# Mutating a nanobody against a HicB family protein

The target was a predicted nuclease of the RNase H fold, HicB family, from Anaerovibrio lipolyticus.

Target sequence (possibly a single domain): MEKTLEYYMELDYPVELSKIKPEDGGGFFVYVPLLPGCMSDGDTLEEAYSNIEEAKKEWFSSMIERKMEIPEPTSMR

Starting nanobody (numbered sequentially, not by an antibody scheme): DVQLQASGGGSVQAGGSLRLSCVASQNISDFLAMGWYRQVPGSQRERVALIHEEYAQSAGSVEGRFTISRDNAKNSIYLQMNNLKPEDSAVYYCRAITTSSYWGQGTQVTVSS

In silico complex, binder last:
Amino acid sequence: MEKTLEYYMELDYPVELSKIKPEDGGGFFVYVPLLPGCMSDGDTLEEAYSNIEEAKKEWFSSMIERKMEIPEPTSMR
Amino acid sequence: DVQLQASGGGSVQAGGSLRLSCVASQNISDFLAMGWYRQVPGSQRERVALIHEEYAQSAGSVEGRFTISRDNAKNSIYLQMNNLKPEDSAVYYCRAITTSSYWGQGTQVTVSS
């Protein structure tokens, strides 16, 4: 049974956020360690989370189209 | 402090290409990330591309047309801009991200139809 974009979007991938000092314009750099190249930024925390969700969709869609294996987070039942 | 010097902007006809360069004053292998952003007067600065370690990503609005790359030996990142459109006209800024953020002075790109 083929795993879909919706399947991967429902998994709990850890996200790494780095806050940028306010005196340097502030904002956040954000990436998904398990998904190499899946990264984004945002001016607020809400924007950063929204943007990384969109980056995940693009990342998964590319891998599914290319029939490449997608890493999954640590399995829980 | 990190100093960033951006160059390579200019005027070009639609469909043309430009390559932007950004040279850092320090070893870029130590940075968390680097990127290119653009801004049109009266609008918010828009992310164009990011590079983290060896992984590169371009924003959806320029996907397939712009490619960011890095050369650690030259402490430089680049933006290869192909199939340029008038809506790509903006000031392009390079950025280095550590625990802080550093910006270059920007380079103007003007695309005429």

All structures and binding effects described here were computed rather than measured.

Round 1. Gln57→Arg changed a CDR2 residue that lay against the target's Met39 and hydrogen-bonded to its backbone. The mutation was expected to strengthen the complex, and the variant became the parent sequence, the basis for further mutations. Arg57 kept both interactions, reached target Ala55 and formed a salt bridge with target Glu58. Pairing a long, positive side chain with that carboxylate probably supplied the gain.

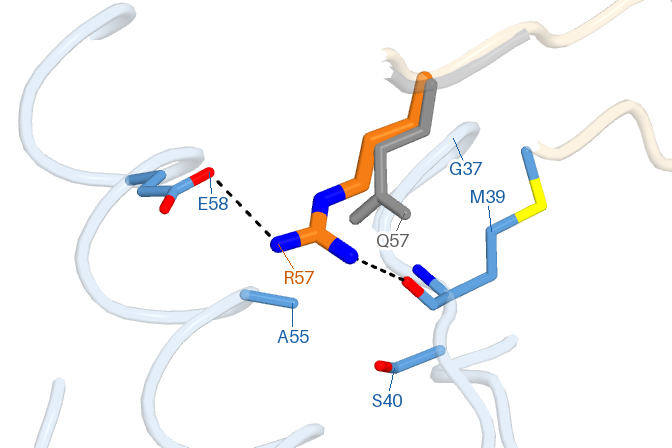
Gln57→Arg, with the old side chain in gray, the new one in orange, and target residues including Met39, Ala55 and Glu58 in blue. Each close-up shows one of several predicted models, with close polar atoms joined by dashes; the text goes by what most predictions agree on, which may be fewer bonds.

Round 2. Leu50→Phe + Ile51→Leu altered two CDR2 neighbors: Leu50 rested on target Met39 and Ser40, while Ile51 only grazed Met39. The variant's affinity was estimated to be far lower than that of the parent sequence. It could not be placed reliably on the target. A phenyl ring may have crowded the interface, but neither mutation was tested alone.

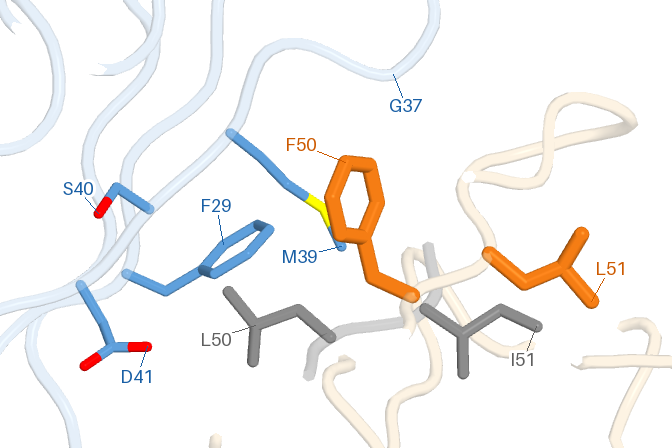
Leu50→Phe + Ile51→Leu, near target Met39, Ser40 and Asp41.

Round 3. Leu32→Gln replaced a CDR1 side chain that touched target Phe29. With this mutation, affinity was predicted to decrease. The new contacts were uncertain, but a polar amide is plausibly a poorer partner than leucine for an aromatic ring.

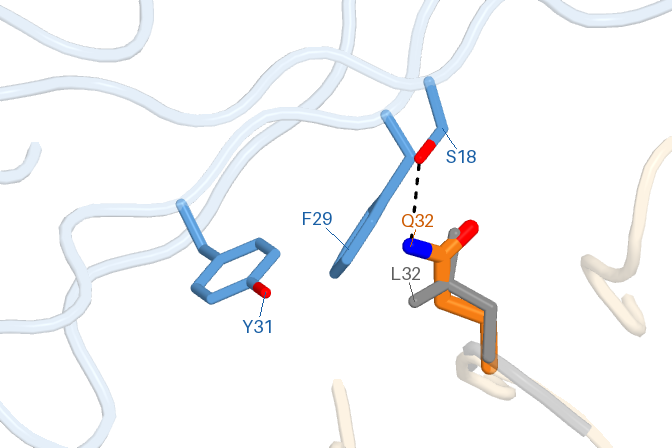
Leu32→Gln, with target Ser18, Phe29 and Tyr31.

Round 4. Leu32→Pro + Leu50→Lys exchanged the leucine on target Phe29 and the one on target Met39 and Ser40. The pair was expected to weaken the complex greatly. No dependable binding geometry emerged. Proline could have distorted CDR1, and lysine could have buried a charge beside methionine; either might account for the loss.

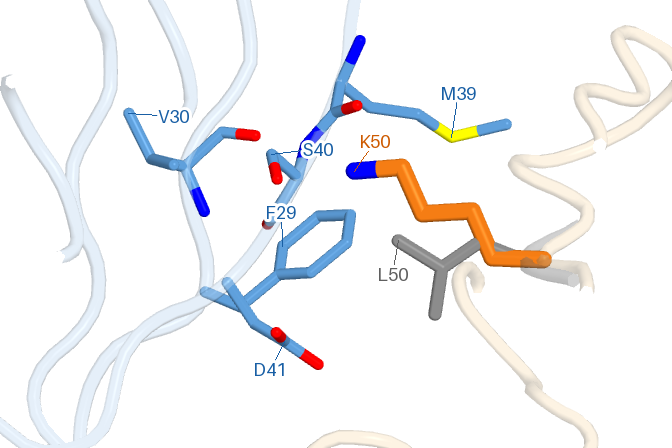
Leu50→Lys, with the variant laid onto the parent's pose near target Phe29, Met39 and Ser40.

Round 5. Ser101→Ala removed the hydroxyl from a CDR3 residue in contact with target Ile20. Affinity was estimated to be lower than the parent's. The variant's placement was uncertain, and the old contact does not explain the result, since alanine would ordinarily suit an isoleucine neighbor.

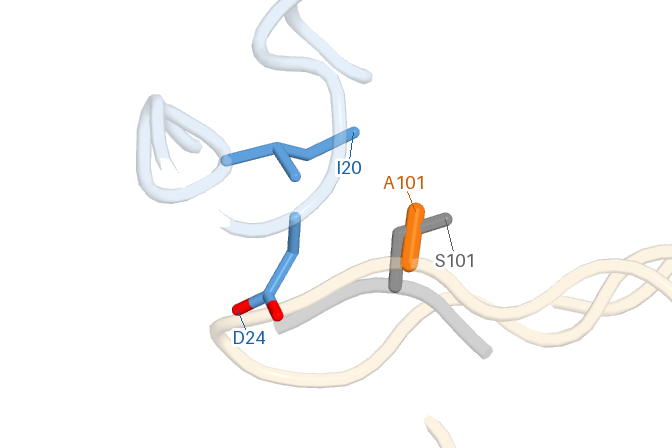
Ser101→Ala, with target Ile20 and Asp24.

Round 6. Leu32→Ile + His52→Tyr changed two residues that shared target Phe29; His52, in CDR2, also touched target Tyr31 and Met39. Affinity was predicted to fall sharply. Without a trustworthy model of the complex, the altered branching at position 32 and the larger ring at position 52 both remained possible causes.

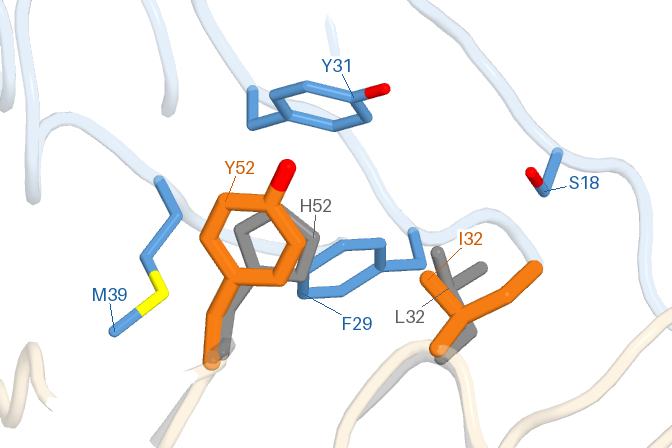
Leu32→Ile + His52→Tyr, near target Phe29, Tyr31 and Met39.

Round 7. Arg95→Ala shortened the CDR3 residue that formed a salt bridge with target Asp41. This was expected to leave the complex much weaker. No reliable pose was found. Alanine has neither arginine's charge nor its reach, so loss of the ion pair was a likely cause.

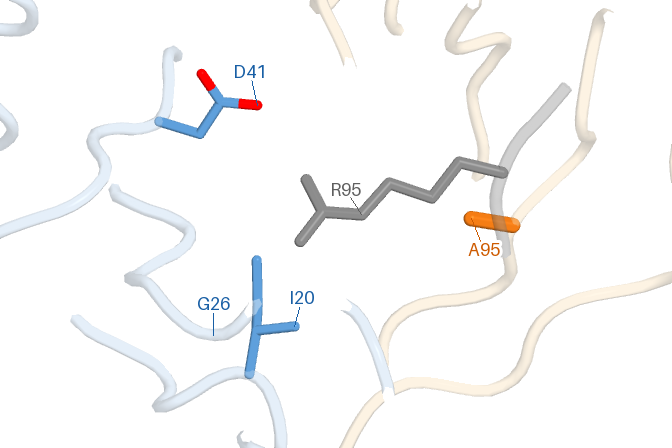
Arg95→Ala, with target Ile20, Gly26 and Asp41.

Round 8. Ser101→Tyr put an aromatic ring where serine had met target Ile20. The variant's estimated affinity was far below that of the parent sequence. Its contacts could not be assigned, but tyrosine may have been too large to fit beside the target loop carrying Ile20 and Asp24.

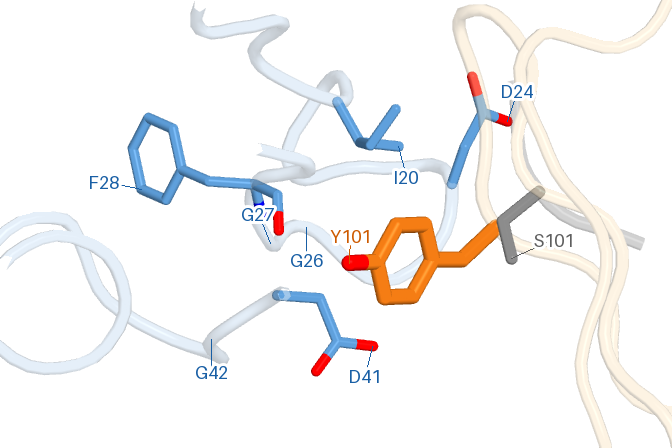
Ser101→Tyr, near target Ile20, Asp24, Gly26, Gly27 and Asp41.

Round 9. His52→Phe exchanged the ring lying against target Phe29, Tyr31 and Met39. Affinity was predicted to drop steeply. The binding geometry was left unresolved. Although those neighbors are largely hydrophobic, the site apparently depended on histidine's smaller size or its polar nitrogens.

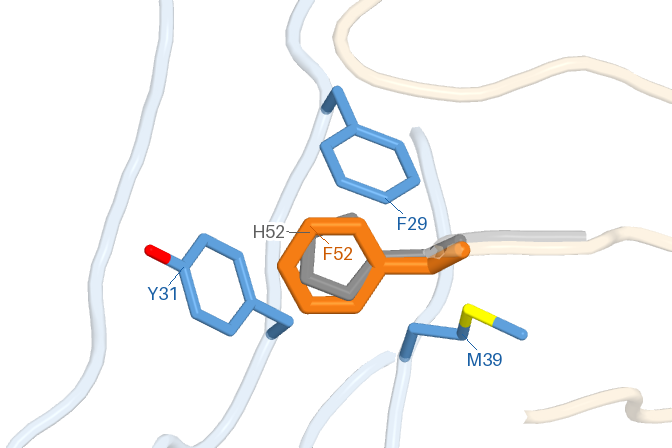
His52→Phe, with target Phe29, Tyr31 and Met39.

Round 10. Arg57→Lys replaced the residue that contacted target Met39 and Ala55 and paired with Glu58. The mutation was expected to weaken the complex substantially. No convincing pose resulted. Positive charge alone seemed insufficient, perhaps because lysine lacks arginine's broad, flat hydrogen-bonding group.

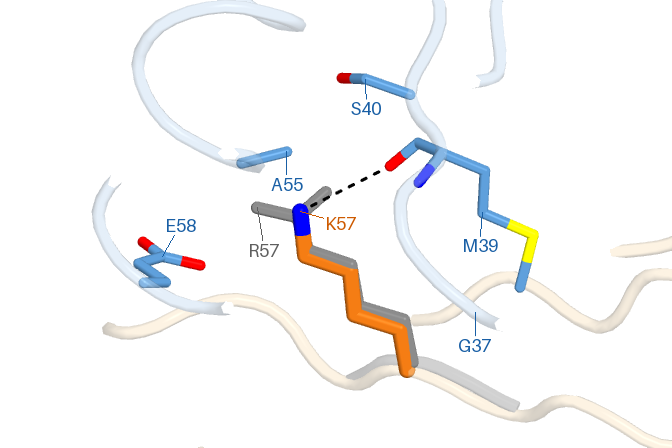
Arg57→Lys, near target Met39, Ala55 and Glu58.

Round 11. Ser100→Ala altered a CDR3 residue that touched target Asp24 and hydrogen-bonded to it. Affinity was estimated to be higher than the parent's, and this variant became the parent sequence. Ala100 still touched Asp24 without the hydrogen bond, while neighboring Ser101 gained a backbone-to-backbone bond with Asp24. The nanobody's Arg47 lost its bond to the backbone of target Asp41, and its Ile97 lost contact with target Ile20. CDR3 may have settled into a position whose main-chain pairing outweighed these losses.

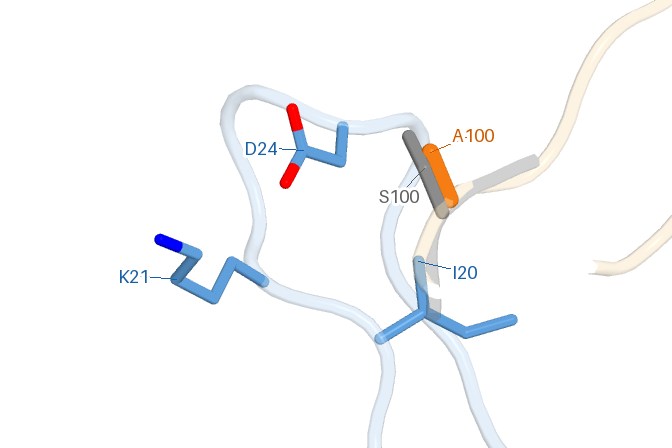
Ser100→Ala, with target Ile20, Lys21 and Asp24.

Round 12. Tyr55→Met changed the CDR2 residue resting on target Pro36 and Gly37. Affinity was predicted to decline. Met55 touched the same two residues, and the nanobody's Ile97 regained target Ile20, so the contacts offered no clear explanation. A rigid ring may cover this loop better than a flexible chain.

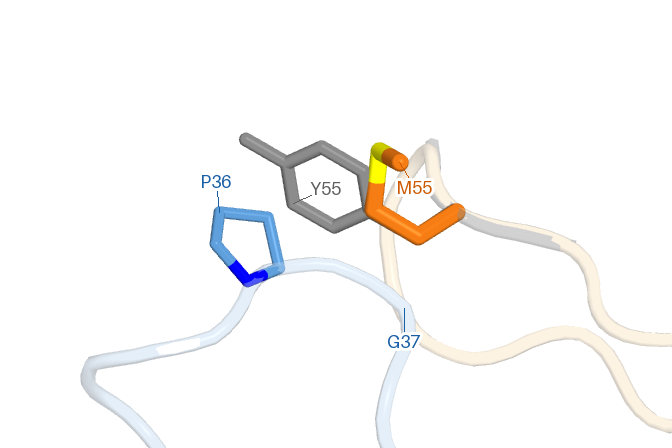
Tyr55→Met, with target Pro36 and Gly37.

Round 13. Ser101→Ala was made in the parent carrying Ala100, where Ser101 touched target Ile20 and shared a backbone hydrogen bond with Asp24. A much weaker complex was expected. The variant could not be positioned with confidence. Alanine can make the same backbone bond, so the serine hydroxyl may instead have helped to shape CDR3.

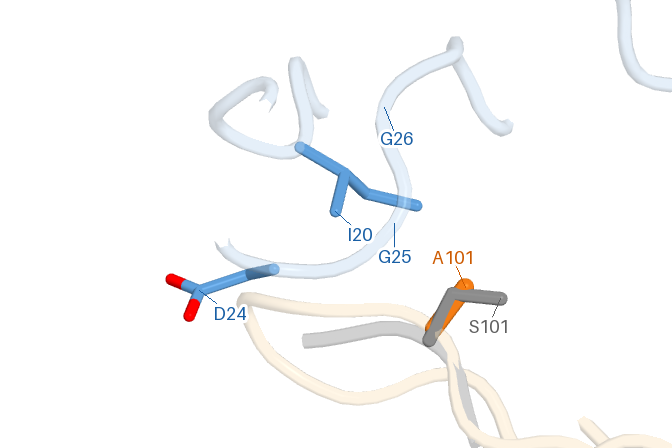
Ser101→Ala, with the variant laid onto the parent's pose near target Ile20, Asp24, Gly25 and Gly26.

Round 14. Leu32→Phe + Arg95→Ile changed the leucine on target Phe29 and the arginine paired with target Asp41. Affinity was estimated to be far lower than the parent's. The new contacts were indeterminate. Given round 7, losing arginine may have been enough, and the effect of Phe32 could not be separated.

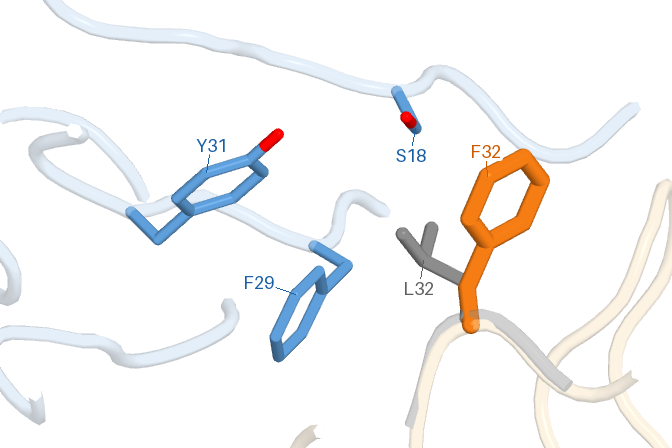
Leu32→Phe, with the variant laid onto the parent's pose near target Ser18, Phe29 and Tyr31.

Round 15. Arg57→Tyr + Ile97→Trp introduced two aromatic residues. Arg57 had engaged target Met39, Ala55 and Glu58, whereas Ile97, in CDR3, touched only target Phe29. Affinity was predicted to increase greatly, and the variant became the parent sequence. Tyr57 stayed against Met39 and replaced the salt bridge to Glu58 with a hydrogen bond, giving up Ala55 and the bond to the Met39 backbone. Trp97 spread across target Ile20, Gly27, Phe28, Phe29 and Asp41. Elsewhere in the nanobody, Arg47 regained its bond to the Asp41 backbone, Arg95 bonded to the backbone of target Gly26, and Tyr55 lost target Gly37. The broad indole plausibly filled space that isoleucine had left open, although neither mutation could be credited individually.

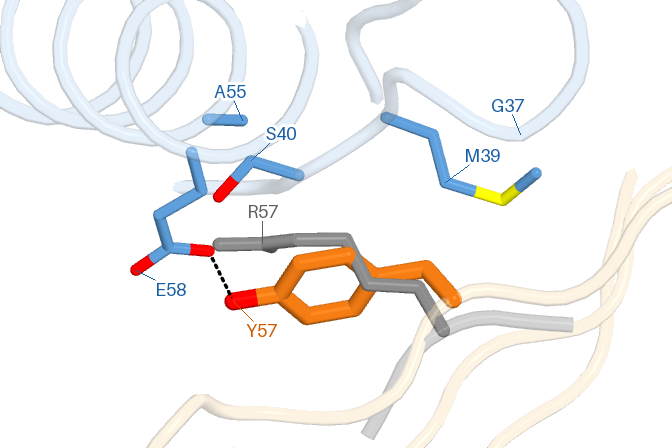
Arg57→Tyr, near target Met39, Ala55 and Glu58.

Round 16. Ala100→Asn placed an amide where alanine touched target Asp24. The mutation was expected to weaken the complex. Asn100 kept the contact and added a hydrogen bond to Asp24, but the nanobody's Tyr57 lost its bond to target Glu58. As with serine here, the polar interaction may not have repaid the cost of shedding water or shifting the interface.

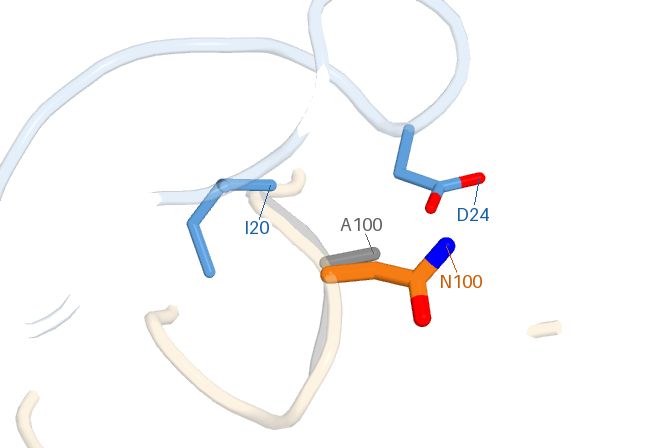
Ala100→Asn, with target Ile20 and Asp24.

Round 17. Ser101→Trp replaced a serine that now touched target Ile20 and Gly25 and kept its backbone bond with Asp24. Estimated affinity was far below the parent's. No credible pose was obtained. Like tyrosine, tryptophan probably needed more room than this target loop allowed.

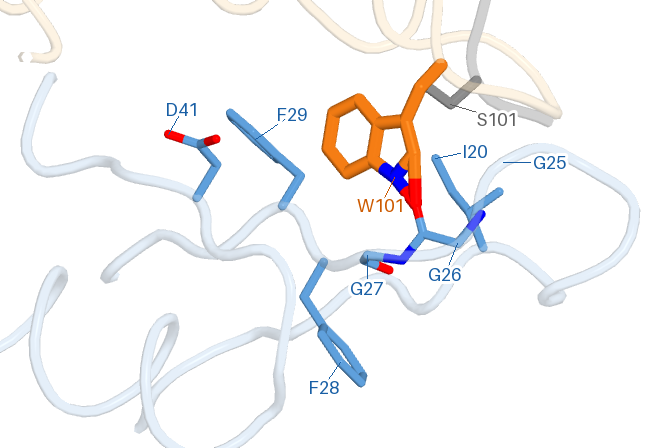
Ser101→Trp, near target Ile20, Gly25, Gly26, Gly27 and Phe29.

Round 18. His52→Phe + Ser101→His changed the residue on target Phe29, Tyr31 and Met39 together with the one beside target Ile20, Asp24 and Gly25. Affinity was predicted to decrease sharply. The arrangement of the complex was uncertain. Phe52 alone had produced a large predicted loss in round 9, so this result said little about His101.

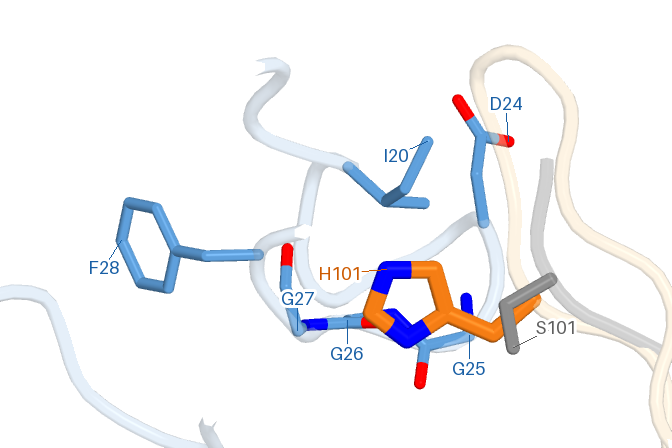
Ser101→His, with the variant laid onto the parent's pose near target Ile20, Asp24 and Gly25.

The best design was the variant from round 15, predicted to bind far more strongly than the starting nanobody, with a confidently modelled interface. It differed from the start by Gln57→Tyr + Ile97→Trp + Ser100→Ala.

Final sequence: DVQLQASGGGSVQAGGSLRLSCVASQNISDFLAMGWYRQVPGSQRERVALIHEEYAYSAGSVEGRFTISRDNAKNSIYLQMNNLKPEDSAVYYCRAWTTASYWGQGTQVTVSS

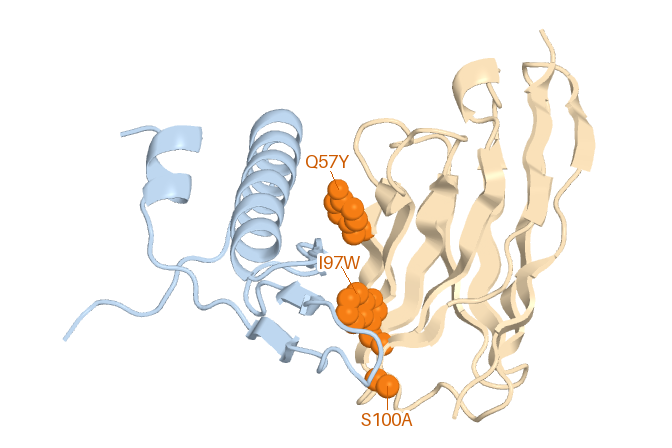
The final complex, with the target in pale blue, the nanobody in pale orange and the side chains that differ from the start as orange spheres.

The predictions favored a nanobody that covered the target's exposed strand residues Phe29, Tyr31 and Met39 with closely fitting side chains. Leu32, Ala33, Leu50 and His52 provided much of that cover, with a nonpolar residue preferred to glutamine at position 32 and histidine preferred to phenylalanine at 52. The largest predicted gain paired a broad aromatic at position 97 with a tyrosine at 57 that could both lie against Met39 and bond to target Glu58. At position 55, tyrosine suited target Pro36 better than methionine did.

Around this patch, the favored design supplied polar partners. The framework residues Tyr37 and Arg47, which were never varied, engaged target Asp41. Arginine was preferred at position 95, where it paired with Asp41 in earlier designs and bonded to the target's Gly26 backbone in the final one. Against the target's Asp24 loop, the predictions favored small residues, specifically alanine at 100 and serine at 101.

The changes to avoid, by these predictions, were large rings or alanine at position 101, lysine at 57, removal of Arg95, and polar side chains at 100, even when they added a hydrogen bond. Replacing Leu50 also appeared risky, although it was only tried alongside other mutations.